Q: The target is acetylxylan esterase, with this sequence: MGIIVFLGDSITDAGRMTSDNPLGNGYVSEFAAYITEADPNWRVLNKGVDGNITEQIAGVLQRDCISYHPDYVSILVGINDVGLIVQADVPEQEKLYMLEDSIRAYHEMLFDLSRETTASVITLEPFIFPKCGKYHDWVPWQHKMSKNIRKLARNYSAHFVPLQKPLEEEIEKHGYDAVTTDGIHLTVLGQKILADIVRNAFKL

The starting design is an 80-residue minibinder: MTLSTSVNNVREFFRSLPYFRDRPRFRFRYERDGGRDRLILTLTGPGDPPTEVTIESDTDDERPLYFAMQEAREYLGLPF

Folding the sequences together gives this model.
Amino acid sequence: MGIIVFLGDSITDAGRMTSDNPLGNGYVSEFAAYITEADPNWRVLNKGVDGNITEQIAGVLQRDCISYHPDYVSILVGINDVGLIVQADVPEQEKLYMLEDSIRAYHEMLFDLSRETTASVITLEPFIFPKCGKYHDWVPWQHKMSKNIRKLARNYSAHFVPLQKPLEEEIEKHGYDAVTTDGIHLTVLGQKILADIVRNAFKL
Amino acid sequence: MTLSTSVNNVREFFRSLPYFRDRPRFRFRYERDGGRDRLILTLTGPGDPPTEVTIESDTDDERPLYFAMQEAREYLGLPF
């Protein structure tokens, strides 16, 4: 039996905070159904919160994650941080400082997990899929965020899991609207694809 | 029960503020004290000293914080 904690934002929340289903109705729920069918003693905890940025997760990491003594931790965050950076009406240098703040918070999470748990940690790449002129200006910042998360994961022996390219490939195969509803959130099919990727990353 | 109090505290805090020309930066701190969880949202506006909003919940009840943050996002004009 093991404990798996999913940290994230609205993609992870998937209605868990506002419904009777503590797992939500997204990829965490799909993953949990898979793993508990094989071994019903697994405990899956959905700690996603709509709108979360990296600093919010870092601020509650003890409450939401470390206190459970997890065996596995998944982190999917960063696209809302990117959104804040893009929308900020400030010079580019200040936007770079905002990115540094996000990466510092991410760093603190990985550091705390490495020092206070024995969990296997995966860092899921935040993703964005531009549509009809929307989100194109987010892409450079998503690239910077992804690159920094990958570097941090390597430094802490966490497993960085690419999502941007694999999900773009699914979009090419099935069509944009079959995989994503708005370029940030996923359809039912997109959620199942993400759950499969997570399952494979944990080797469970 | 504490859900309604947390949301009202955030509303009253933002209603008492002057208009912000630039979006404030914010920080989160988590503290456990006396069997209660506190999440402290610190807002830093242009030229102002930091202002804090304290959101309290019973241990293991996430909902007061969640709804308080949704309310704050609305006032701050944050995406998502």

A: Every structure and outcome here reflects a computed view of the interface, not a laboratory measurement.

Q: Asp37Tyr/Glu62Trp in the binder would impair recognition of the target. True?

A: True, predicted recognition is impaired. Binder Glu62, on helix 2, forms a salt bridge with target Arg16 and rests against Met17, while Asp37, on strand 3, grazes target Arg63. The mutant cannot be placed reliably. Trading acids for bulky aromatics may cost both charge pairing and fit, but neither edit can be blamed alone. The starting design remains the incumbent, the best so far.

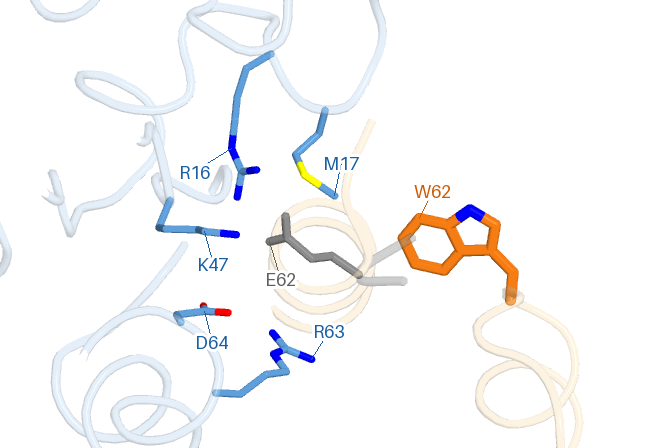
Glu62Trp is overlaid on the earlier pose, with the old side chain gray, the new one orange, and target residues including Arg16, Met17 and Asp64 blue. Dashes in these pictures mark polar contacts in a single prediction; a bond that most other predictions lack is treated as absent in the text.

Q: Does Pro79Asp make the binder stick better?

A: Yes, it improves predicted binding, and this mutant becomes the incumbent. The loop proline lies against target Gln87, whereas the aspartate finds no lasting partner. Binder Phe80 gains contact with target Gly83 and Leu84, and the backbone of binder Gly77 hydrogen-bonds to target Gln87, although binder Arg23, Tyr66 and Arg73 lose hydrogen bonds. Removing the rigid proline may let the tail settle better.

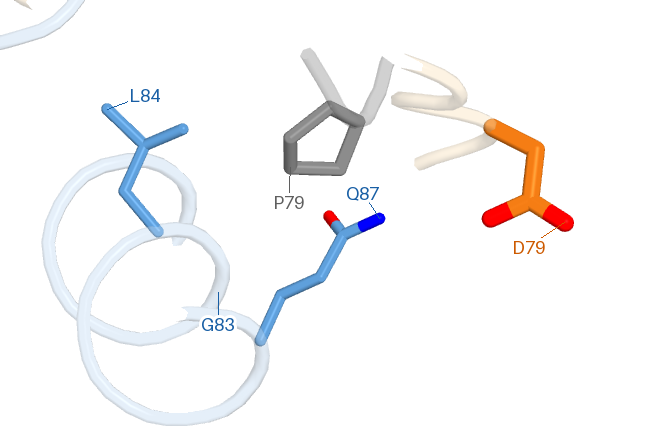
Pro79Asp is shown with target Gly83, Leu84 and Gln87.

Q: Is Arg73Met a help, a hindrance, or neither?

A: A large hindrance, by prediction. Arg73, on the binder's helix 2, leans on target Gly51 and hydrogen-bonds to its backbone. Methionine's side chain cannot donate that bond, which may be why no dependable binding arrangement emerges.

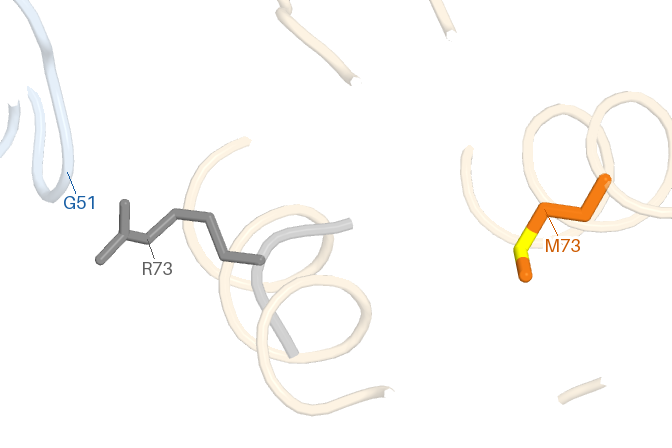
Arg73Met is overlaid on the earlier pose beside target Gly51.

Q: Were the binder to carry Arg32Asp/Leu76Ser, how would it fare?

A: Likely worse than the incumbent, with its modelled placement uncertain. Binder Arg32, on strand 2, only brushes target Arg63, and Leu76, on helix 2, only brushes target Gln87. Such faint contacts do not explain the decline.

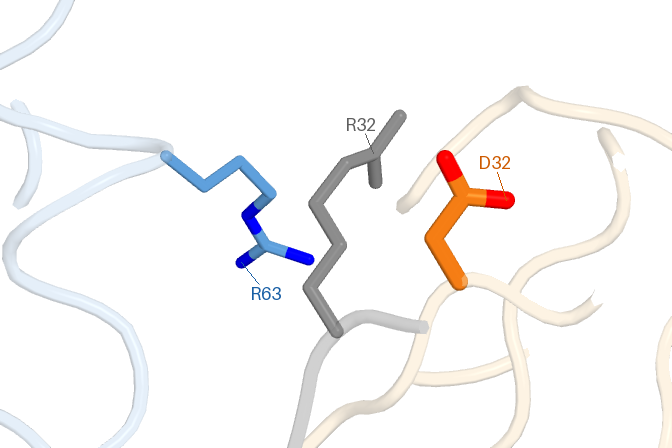
Arg32Asp is shown with target Arg63.

Q: Does the Gly77Leu mutant hold on more tightly?

A: Seemingly not; its predicted grip loosens greatly. Binder Gly77 sits in the tail loop, its backbone hydrogen-bonded to target Gln87, and the mutant has no trustworthy docked position. Glycine allows backbone angles that leucine disfavors, so the edit may distort the tail.

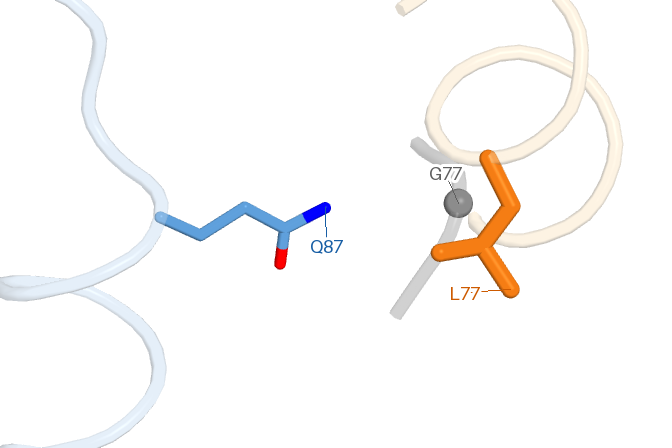
Gly77Leu is overlaid on the earlier pose beside target Gln87.

Q: Phe80Asn would impair recognition. True?

A: True, recognition is expected to suffer. The binder's terminal Phe80 nestles among target Asn80, Gly83, Leu84 and Trp138. A smaller, polar asparagine probably cannot fill that largely hydrophobic patch, and the mutant's placement is unresolved.

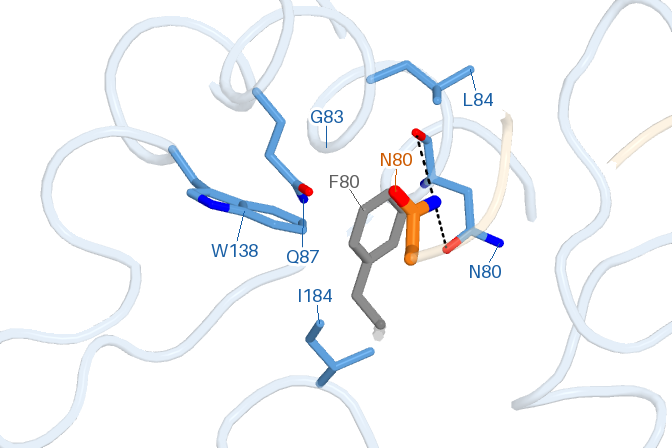
Phe80Asn is shown among target residues including Asn80, Gly83, Leu84 and Trp138.

Q: Does Phe67His make the binder stick better?

A: No, it makes predicted binding worse. Binder Phe67, on helix 2, just skims target Thr18, and with histidine the complex is uncertain. The more polar ring may disturb local packing, but the contacts offer little explanation.

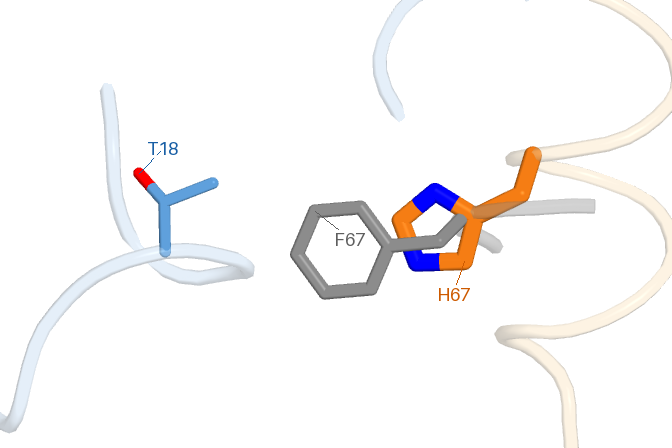
Phe67His is shown with target Thr18.

Q: What is the verdict on Glu31Leu: help, hindrance, or neither?

A: A predicted hindrance. Glu31, on the binder's strand 2, has no persistent partner on the target, yet the leucine mutant cannot be positioned with confidence. The contacts leave this unexplained.

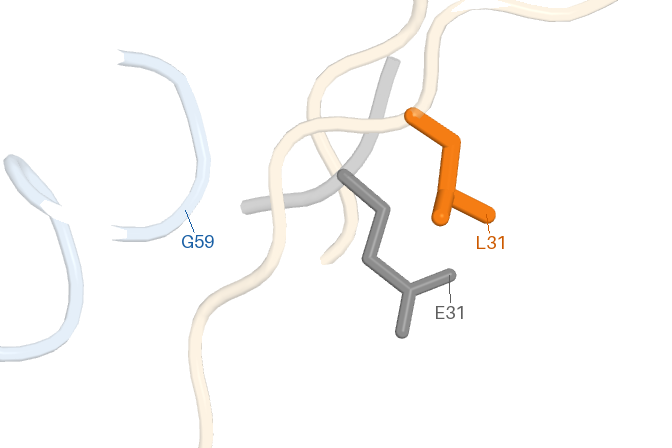
Glu31Leu is overlaid on the earlier pose near target Gly59.

Q: How would a binder carrying Asp37Thr/Arg63Lys fare?

A: Far better in the prediction, making it the new incumbent. On strand 3, binder Asp37 has a salt bridge with target Arg63, which threonine replaces with a hydrogen bond. The binder's own Arg63, on helix 2, hardly reaches target Met17, whereas lysine settles against it.

Elsewhere, binder Arg25, Phe28 and Tyr30 gain contact with target Met98, Ile53 and Gln56 respectively, while binder Arg73 loses its hydrogen bond to target Gly51. Strand 2 may be seating more snugly, though the credit cannot be divided between the edits.

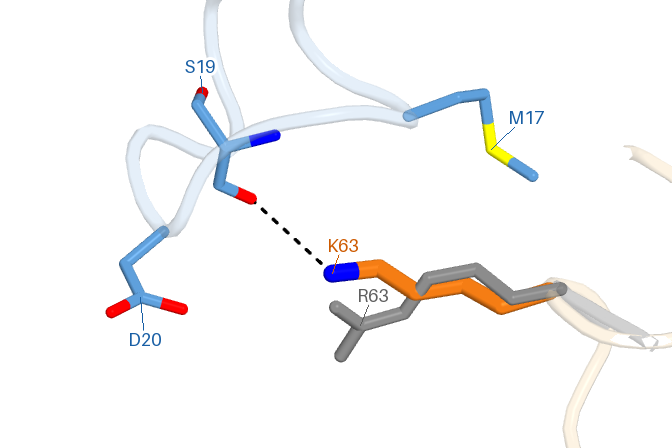
Arg63Lys is shown with target Met17, Ser19 and Asp20.

Q: Does the Met69Gln mutant hold on more tightly?

A: Seemingly yes; predicted binding improves, and it takes over as incumbent. Methionine, on the binder's helix 2, lies against target Gly51 and Gln56. Glutamine instead hydrogen-bonds to target Asn52, Gln56 and the backbone of Asp50, and binder Tyr30 gains a hydrogen bond to target Asn52. An amide of similar reach, able to donate and accept, appears to suit this polar patch.

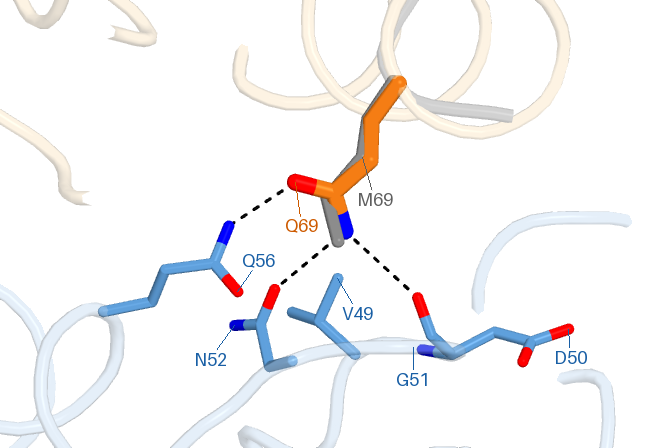
Met69Gln is shown with target Val49, Asp50, Gly51, Asn52 and Gln56.

Q: Glu62Asp would impair recognition. True?

A: Not true; predicted recognition stays steady, and the incumbent stands. The shorter acid on helix 2 gives up target Arg16 and Met17 for a salt bridge with target Arg63, still near the like charge of Asp64. One charge pairing plausibly substitutes for the other.

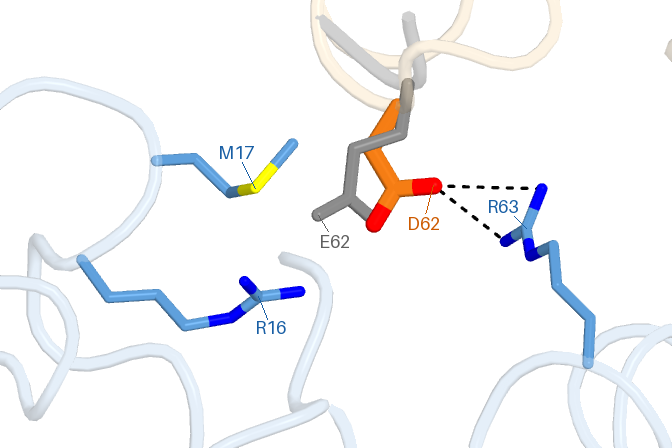
Glu62Asp is shown with target Arg16, Met17 and Arg63.

Q: Does Phe26Ser/Glu62Arg make the binder stick better?

A: No, modelled binding is far worse, with no reliable placement. Binder Phe26, on strand 2, covers target Leu84 and Gln87, which little serine is unlikely to match. Arginine at binder position 62 reverses the charge that pairs with target Arg16. Either edit or both could be responsible.

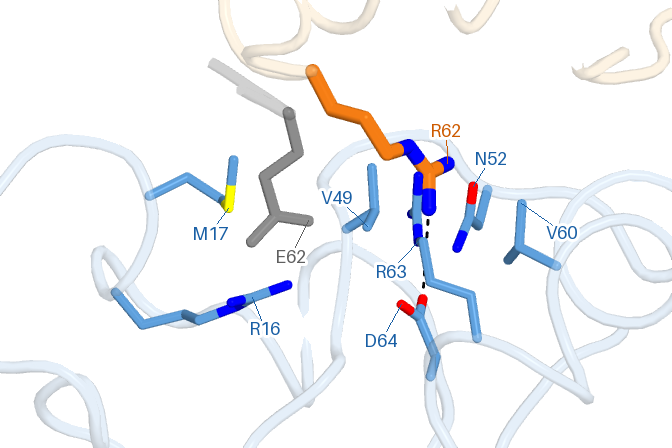
Glu62Arg is shown among target residues including Arg16, Met17, Arg63 and Asp64.

Q: Does Leu78Gln help, hinder, or do neither?

A: It hinders predicted binding. Leu78, in the binder's tail loop, rests on target Leu84 and Gln87, while glutamine keeps no regular contact. Despite some new contacts elsewhere, binder Phe26 and Phe28 lose some packing, and Arg25 loses its salt bridge with target Asp101. Leucine probably helps hold a hydrophobic cluster together.

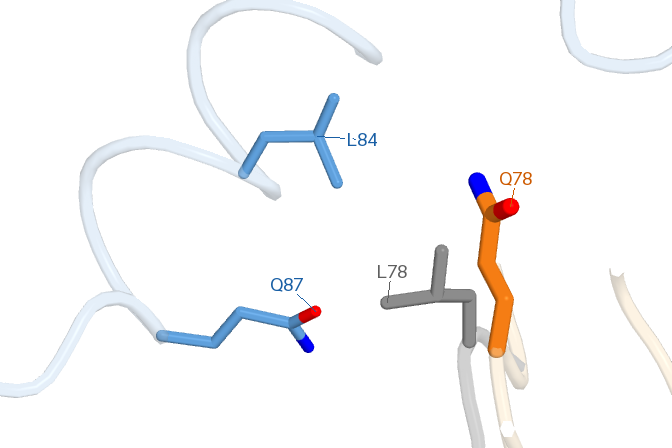
Leu78Gln is shown with target Leu84 and Gln87.

Q: Were the binder to carry Tyr30Leu, how would it compare with the incumbent?

A: It is expected to fare far worse. Binder Tyr30, on strand 2, hydrogen-bonds to target Asn52 and lies across Asn52, Gln56 and Val60. Leucine keeps none of this, and binder Phe26 and Phe28 also lose contacts. Both the ring's reach and its hydroxyl may matter.

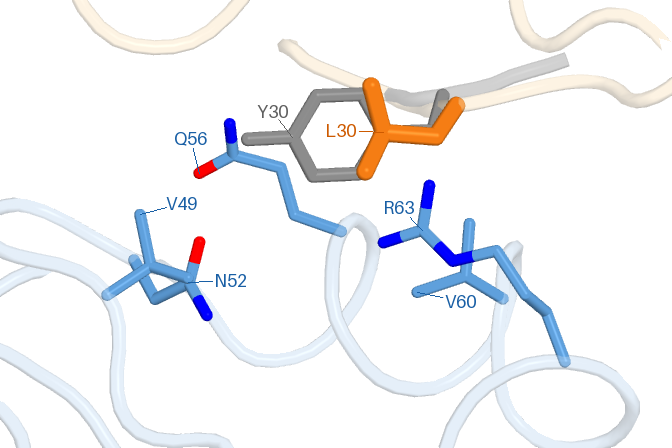
Tyr30Leu is shown among target residues including Asn52, Gln56 and Val60.

Q: Does the Gln70Lys mutant hold on more tightly?

A: Seemingly not; its computed grip stays similar, so the edit is not kept. On helix 2, glutamine's hydrogen bond to the backbone of target Asp50 gives way to lysine's salt bridge with the same residue, apparently an even trade.

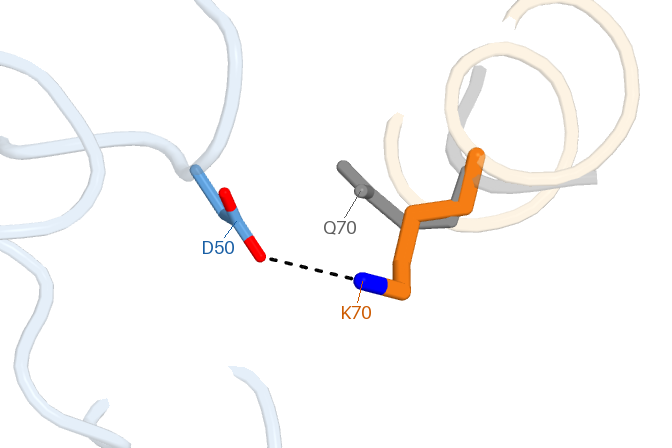
Gln70Lys is shown with target Asp50.

Q: Arg23Ala/Gln70Lys would impair recognition. True?

A: Not true; modelled recognition is about the same, and the incumbent stays. Binder Arg23, in a loop, touches target Gln87 and shares a backbone hydrogen bond with Asp89. Alanine keeps neither, and here binder Lys70 does not hold target Asp50. Those contacts therefore look dispensable.

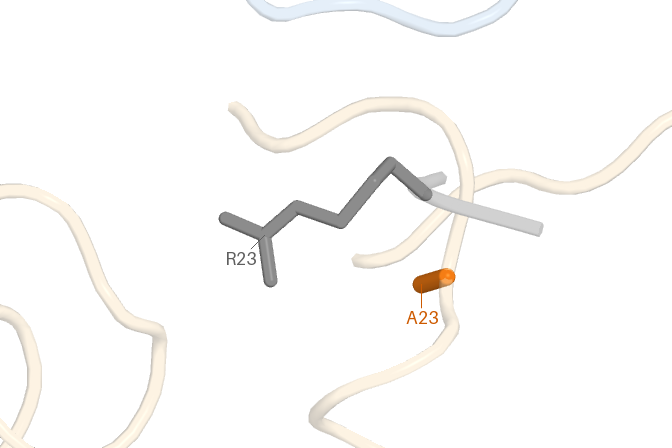
Arg23Ala is shown with the old binder overlaid on the new pose and no target residue near enough to draw.

Q: Does Phe28Ile make the binder stick better?

A: No, predicted binding worsens. On strand 2, binder Phe28 spans target Ile53, Gln56 and Leu84, while isoleucine reaches only Gln56. Binder Lys63 gains a hydrogen bond to the backbone of target Ser19, but binder Phe26 and Leu78 lose target Gln87, and binder Arg25 loses target Asp101. The ring's breadth seems to matter beyond hydrophobicity alone.

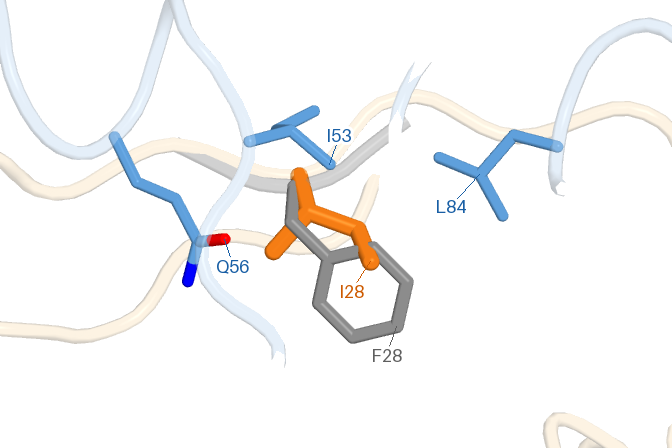
Phe28Ile is shown with target Ile53, Gln56 and Leu84.

Q: Which design is best overall?

A: The one carrying Asp37Thr/Arg63Lys/Met69Gln/Pro79Asp, which has a confidently modelled interface and is predicted to bind far better than the start.

Its sequence is: MTLSTSVNNVREFFRSLPYFRDRPRFRFRYERDGGRTRLILTLTGPGDPPTEVTIESDTDDEKPLYFAQQEAREYLGLDF

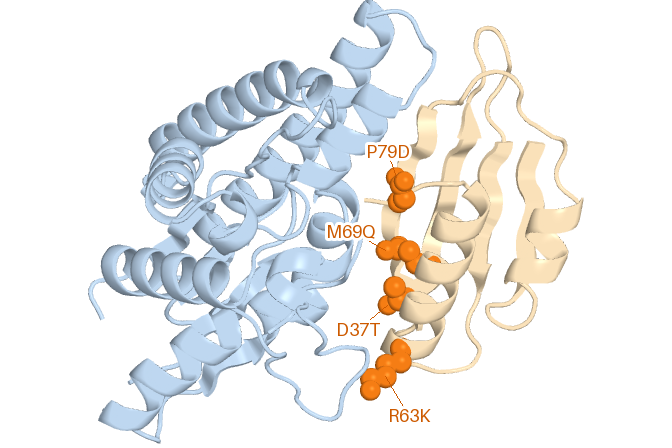
The final complex shows the target in pale blue, the binder in pale orange, and side chains that differ from the start as orange spheres.

Q: What does this target want from a binder?

A: The predictions favor large hydrophobic side chains around target Leu84, supplied by binder Phe28, Leu78, Phe80 and probably Phe26. Along the target's stretch from Asp50 to Gln56, they favor side chains capable of hydrogen bonding: binder Tyr30, Gln69 and Arg73, although the arginine keeps only its packing in the final design.

Elsewhere on the binder, they favor glycine at 77, aspartate over proline at 79, and Thr37 together with Lys63. Either acid serves at 62, near the target's arginines, and positions 23 and 70 tolerate the replacements tried.

They argue against making binder positions 78 or 80 polar, swapping the rings at 28 or 30 for branched side chains, or putting methionine at 73. Tryptophan and arginine at 62 are suspect, though seen only alongside other edits. Even binder Glu31 and Phe67, with little or no target contact, fare better than their replacements.